User: The target is the flagellar basal-body rod protein FlgC: MPSLMNIFSVAGSAMSAQAQRLNVTASNLANADSTTGPDGQPYKAKQVVFAVDPLGGAKSGSGQQVGGVQVTGVVDDPSPMKTSYDPSNPAANADGYVTMPNVDPVQEMVNMISASRSYQANVETLNTAKQLMLKTLTIGT

The starting design is a 66-residue minibinder: DSEEEEEELLERLDDLIDKAKRIANKVDRGFKKGGFNKKELLQDVSEMSQLAYEFLQLIEEIEEQQ

The two are predicted to dock like this:
Amino acid sequence: MPSLMNIFSVAGSAMSAQAQRLNVTASNLANADSTTGPDGQPYKAKQVVFAVDPLGGAKSGSGQQVGGVQVTGVVDDPSPMKTSYDPSNPAANADGYVTMPNVDPVQEMVNMISASRSYQANVETLNTAKQLMLKTLTIGT
Amino acid sequence: DSEEEEEELLERLDDLIDKAKRIANKVDRGFKKGGFNKKELLQDVSEMSQLAYEFLQLIEEIEEQQ
């Protein structure tokens, strides 16, 4: 019984982490040409920080399953901002250059596809764990 | 009855799994077509995040009822 609940917890937390990764990557892609934010500054790409999430405070040797990945934070991507010559743009500087977000749309799409597939894999893990729980309850309640 | 409560929790879990599969497939279709609406994508990803949160809450409910 505890091992099935551990599988649920690991898969659920991994699903949450991948959904947050998707959210960050989708936001980056949606803002790839956002030159003007609330403070007049261009959008700066974000990236997630991951850590291994031992189940519910689990430690090595505790009998808890070590597994899951957890997002521990969202930070600014340190990559340099991009520059585009567009003197008719209201955000252009005196030389006619616009500071653009440091978003690589191709890389963001690759990241979204990867996170989406991981999310789906974790959903299938949840489904399998549910089926095993059903069989356990049917056989040995 | 304990069996009926367990079946109800499993039905809720099935519903969340189905919703998660549907939204993930919708996002994947957008990738395969090579185009997507940015606003719709952000809404879909937000729903994926909400479903993950609901899964974790449901697991906590099951543990509390033990």

Where does it sit?

Advisor: Its two helices lie along a helical face of FlgC. The first mainly meets the target stretch from M112 to L134, the second that from M5 to A30. The surface is largely nonpolar, with charged residues such as target K130 alongside. Every structure and binding effect described here is a computational prediction, not a measurement.

User: What does L41V do in the binder's second helix?

Advisor: It ranks about level with the start and is not kept. Leucine touches target A26 and M112, while the shorter valine reaches only M112. The A26 contact appears dispensable.

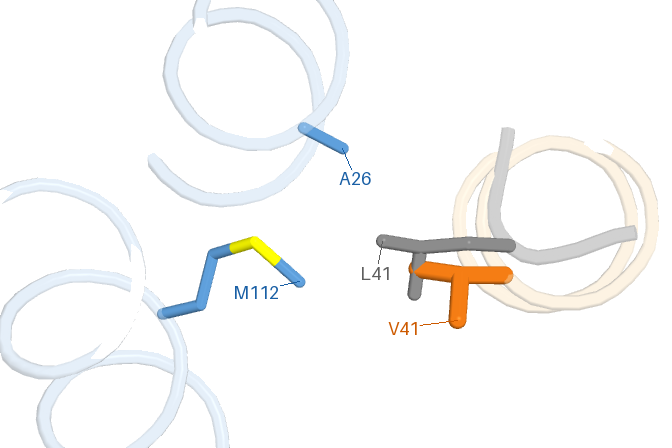
L41V near target A26 and M112, with the old side chain gray, the new one orange and target residues blue. Only one of the repeated predictions is pictured each time, with dashes for its possible hydrogen bonds; only those that persist from model to model count as bonds in the text.

User: And F55Y, further along that helix?

Advisor: It is predicted to diminish binding, so it is dropped. Phenylalanine rests against target L126. Tyrosine keeps that, adds target F8 and G12, and hydrogen-bonds to the F8 backbone. Burying a hydroxyl in these greasy surroundings may cost more than the bond returns.

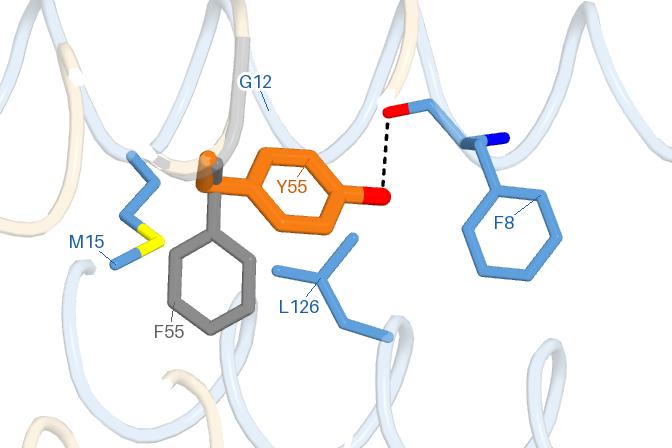
F55Y among target F8, G12, M15 and L126.

User: What about K21R, in the first helix?

Advisor: This ranks higher and becomes the best design so far. Both side chains lie against target V123, but arginine also forms a salt bridge with target E124. Its longer reach and broad charged tip probably account for the gain.

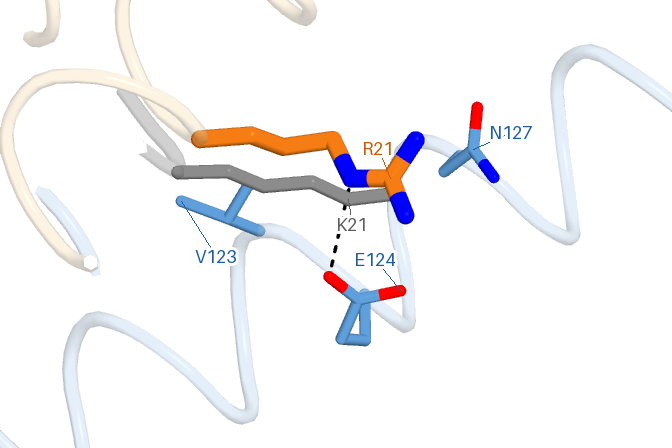
K21R beside target V123, E124 and N127.

User: How does L51A fare?

Advisor: It is much less likely to bind, by the model, and is discarded. Leucine only grazes target M15 and Y119, and alanine makes no lasting contact. Across the binder, A20 and A24 lose their packing on target V123 and Y119, suggesting that L51 braces the helix pair.

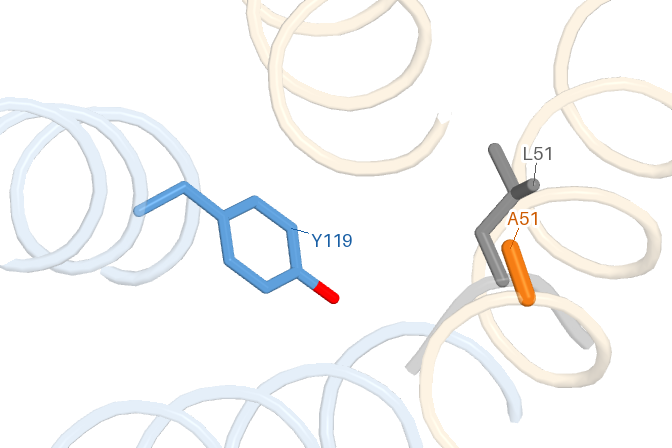
L51A near target Y119.

User: What if I17S and R21W come together?

Advisor: The pair ranks far lower and is set aside. No reliable bound arrangement emerges. Serine gives up the nonpolar bulk that met target L126, N127 and K130, and tryptophan cannot form a salt bridge with target E124. Either could be responsible.

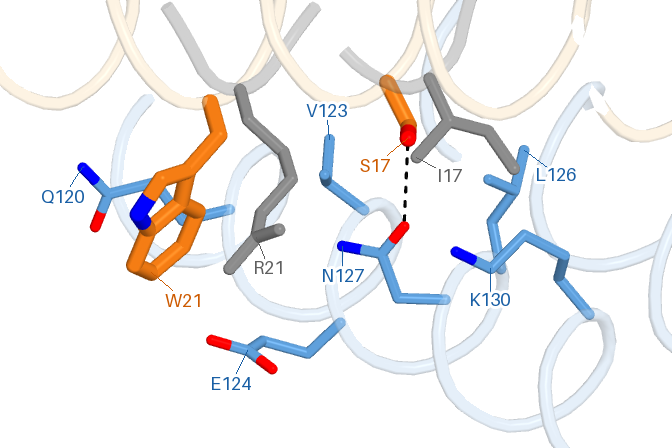
I17S and R21W with target V123, E124, L126, N127 and K130.

User: And K38R, early in the second helix?

Advisor: Predicted binding is essentially unchanged, so lysine stays. Both touch target A30, and arginine adds a hydrogen bond to its backbone. At the interface edge, such a bond may do little better than one to water.

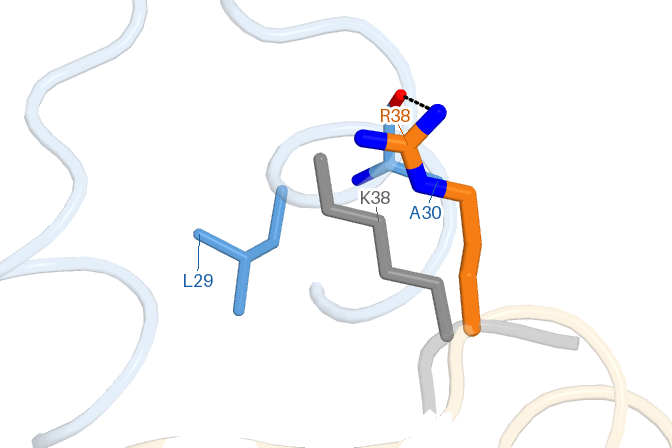
K38R beside target L29 and A30.

User: What happens with V27A and A52R?

Advisor: They underperform badly in silico and are dropped. The model cannot place the binder with confidence. V27 only brushed target S116, whereas A52 sat against target M15 and S16, where arginine may find no room. That suspicion is not tested separately.

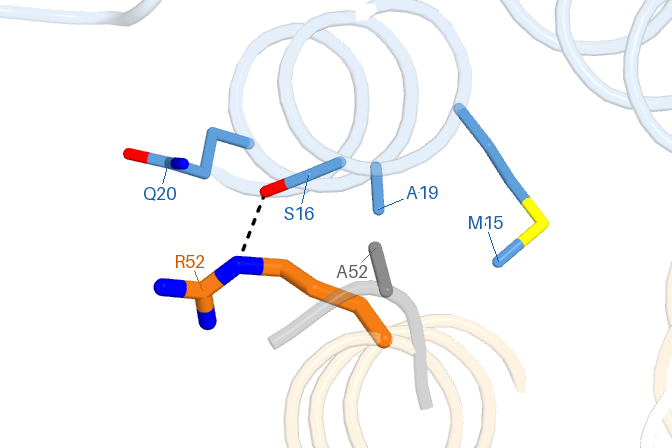
A52R facing target M15, S16, A19 and Q20.

User: How about L13M with I59S?

Advisor: This combination is expected to hurt greatly and is not kept. Methionine preserves leucine's contacts with target F8 and K130. Serine still meets target F8 but loses isoleucine's contact with target M5. Thinner nonpolar packing is a plausible cause, though both mutations may contribute.

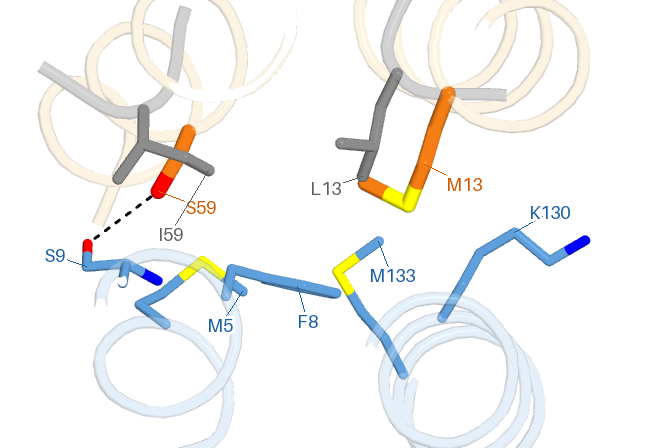
L13M and I59S around target M5, F8, K130 and M133.

User: What do D28E, F55M and E63D do together?

Advisor: They outperform the best design so far in silico, and all three carry forward. D28 hardly reached target Q120, but the longer glutamate hydrogen-bonds to it and forms a salt bridge with target R117. Flexible M55 settles on target M15 in place of F8, G12 and L126. Position 63 touches target M5 as before. The credit cannot be divided among them.

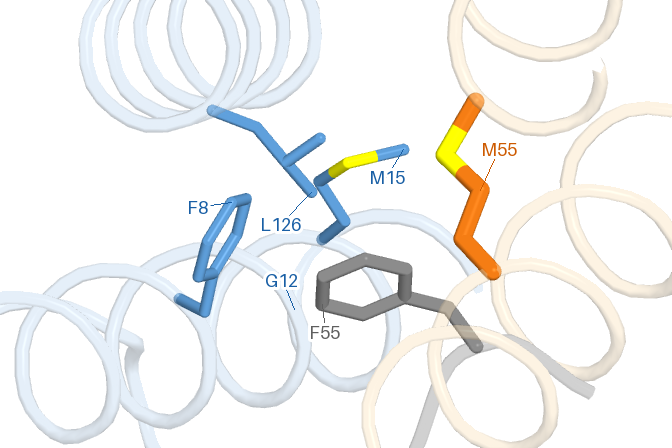
F55M among target F8, G12, M15 and L126.

User: And E3Q, E7N and R21Y?

Advisor: That set ranks lower and is discarded. Q3 loosens the contact with target T141, and N7, like E7, only skims target L134 and L137. Tyrosine lies against target V123 and E124 without arginine's salt bridge. Losing that charge pair would fit the earlier gain from K21R, but it is not isolated here.

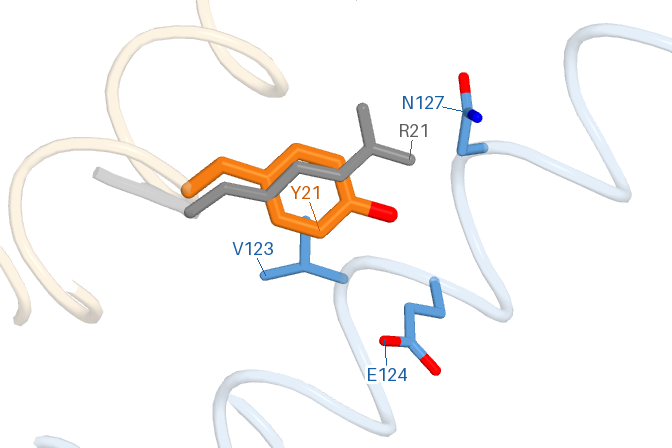
R21Y beside target V123, E124 and N127.

User: What does D14S do in the first helix?

Advisor: It is about equally likely to bind, by the model, and aspartate stays. The salt bridge to target K130 becomes a hydrogen bond with some packing, which seems an adequate substitute.

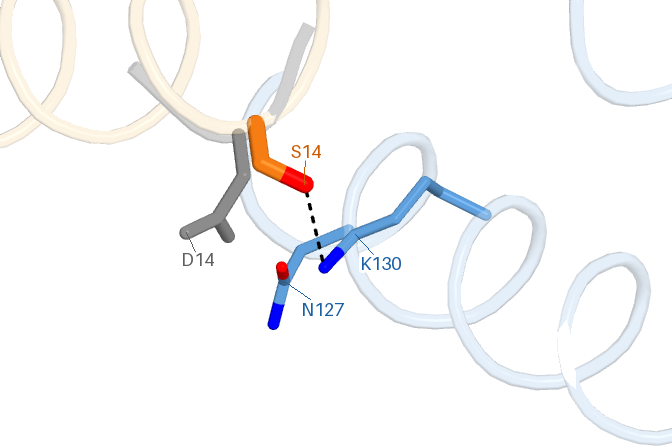
D14S near target N127 and K130.

User: And F31K, toward the end of that helix?

Advisor: It is predicted to diminish binding sharply, so it is dropped. The ring covers target L29, M109, M112 and I113, while lysine reaches only M112 and I113. A slender, charged side chain is probably a poor cover for this hydrophobic patch.

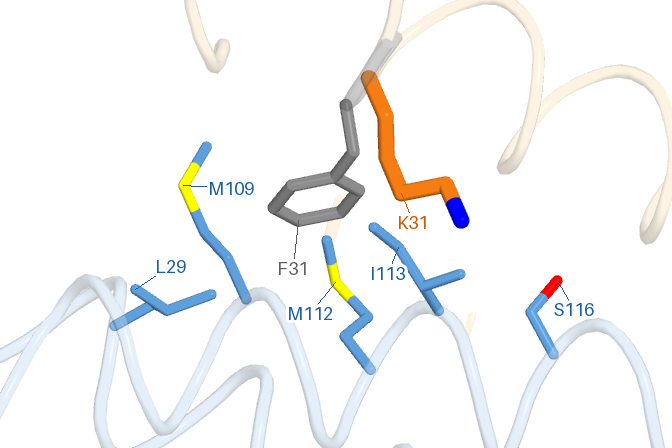
F31K against target L29, M109, M112 and I113.

User: What comes of A24P, V27A and L56W?

Advisor: The design ranks far lower and is set aside. Proline retains target Y119 but loses the packing on target Q120 and the backbone hydrogen bond to target S116, and it may bend the helix. A27 loses a faint contact with target M112. Tryptophan spreads from target G12 onto S9 and S13, perhaps crowding them. No single cause can be picked out.

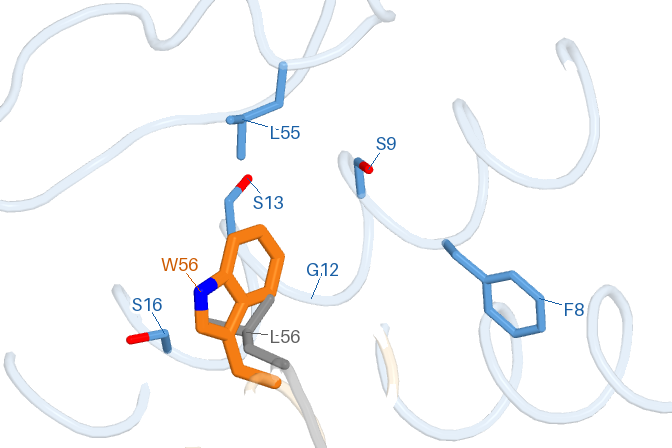
L56W beside target S9, G12 and S13.

User: What about I17S with F36R?

Advisor: Binding is much less likely, by the model, and neither is kept. No dependable placement is found. I17 had rested on target L126 and N127, and the loop residue F36 on target L29. Both nonpolar side chains turn polar. I17S has now appeared in two large declines, which is suggestive, although it never comes alone.

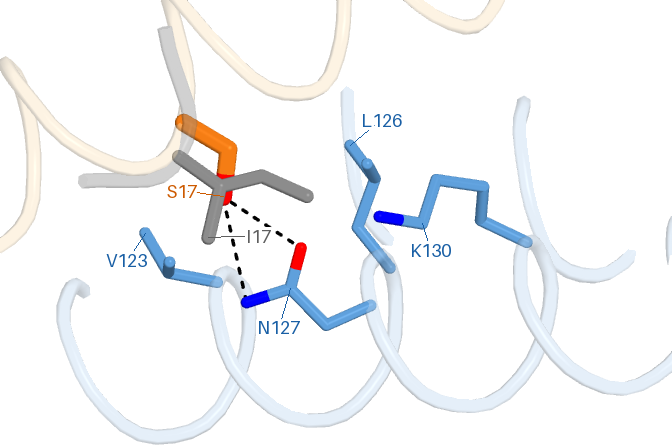
I17S facing target V123, L126, N127 and K130.

User: How do E6I and S49N fare?

Advisor: They are expected to help, and both join the best design so far. Position 6 still meets target L137, now with a matching nonpolar side chain. Asparagine trades serine's hydrogen bond to target N23 for bonds to the backbone of target A19 and Q20, and also nestles against A19. Either change could supply the gain.

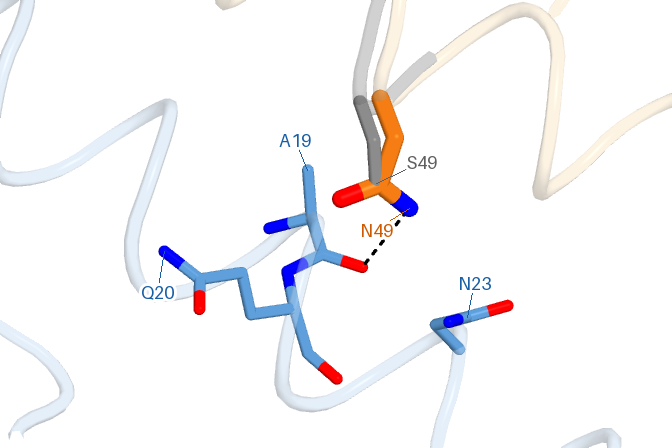
S49N near target A19, Q20 and N23.

User: And A20P with L41I?

Advisor: This pair ranks much lower and is dropped. Proline keeps target Y119 but exchanges V123 for M15, while binder I17 loses target V123 and L126. I41 leaves target A26 and scarcely reaches M112. Since valine was tolerated at 41, proline distorting the first helix is the likelier explanation.

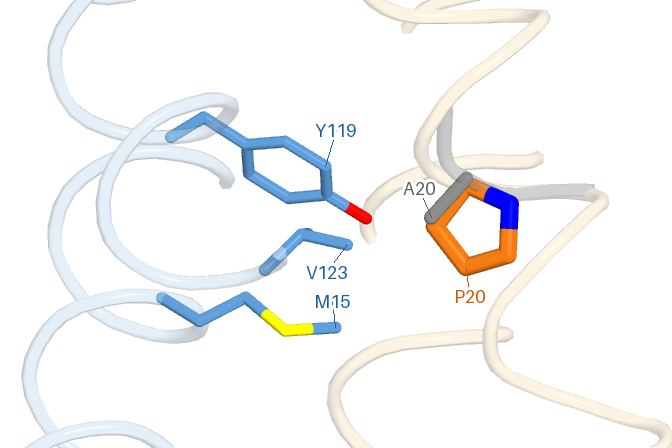
A20P among target M15, Y119 and V123.

User: What do E11D and F36M change?

Advisor: They make little difference in silico and are not adopted. Neither acid at 11 holds a target contact, and methionine lets go of target L29. The loop's aromatic contact therefore looks optional.

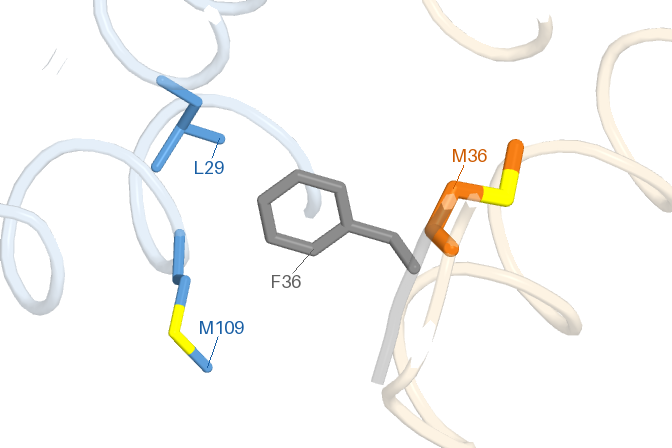
F36M near target L29 and M109.

User: What does D14S do in this newer background?

Advisor: It again ranks about the same, and D14 remains. A hydrogen bond to target K130 replaces the salt bridge and packing, so a charge here seems unnecessary.

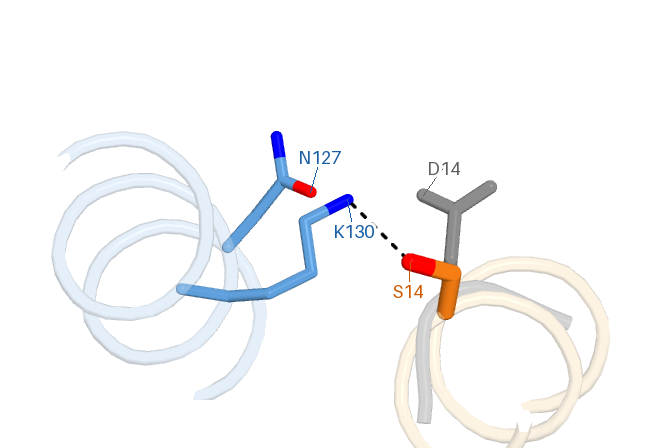
D14S beside target N127 and K130.

User: How about E7I and D63K?

Advisor: They are expected neither to help nor to hurt appreciably, and are not kept. Isoleucine firms up a glancing contact with target L134 and L137, and lysine touches target M5 just as aspartate does. The contacts do not explain why the added packing brings no gain.

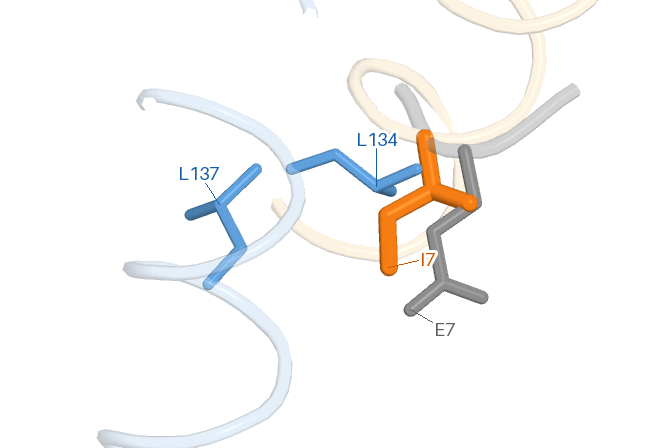
E7I beside target L134 and L137.

User: Which design is best overall?

Advisor: The one carrying E6I, K21R, D28E, S49N, F55M and E63D. It ranks far higher than the start, with a confidently predicted interface.

Its sequence is: DSEEEIEELLERLDDLIDKARRIANKVERGFKKGGFNKKELLQDVSEMNQLAYEMLQLIEEIDEQQ

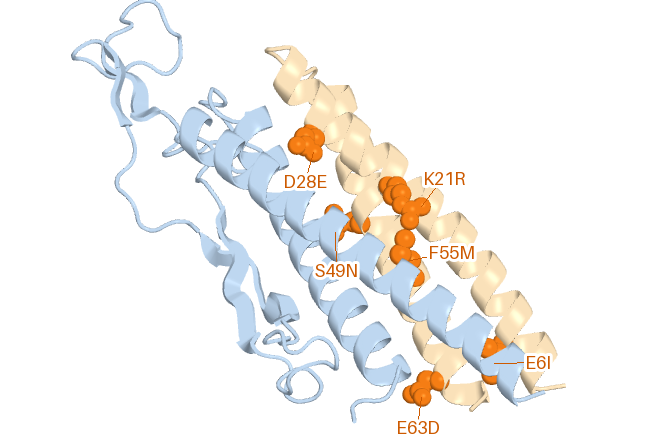
The final complex, with the target pale blue, the binder pale orange and side chains that differ from the start as orange spheres.

User: So what does this target want from a binder?

Advisor: The predictions favor a well-braced helix pair with a nonpolar face. The clearest cases are binder F31, covering the target patch around M112, and L51, which seems to support the fold. Combined mutations also point to nonpolar I17 by target L126 and I59 by target F8, and to small alanines at binder 20, 24 and 52.

Among polar contacts, binder R21 paired with target E124 has the firmest support. Binder E28 reaching target R117 and Q120, and N49 bonding to the target backbone, belong to favored combinations, as do nonpolar I6 and M55. Binder positions 14, 36, 38 and 41 tolerate some change.

The predictions argue against lysine at binder 31, alanine at 51 and tyrosine at 55. Less directly, they warn against prolines within the first helix, serine at 17 or 59, and very bulky side chains at 52 or 56.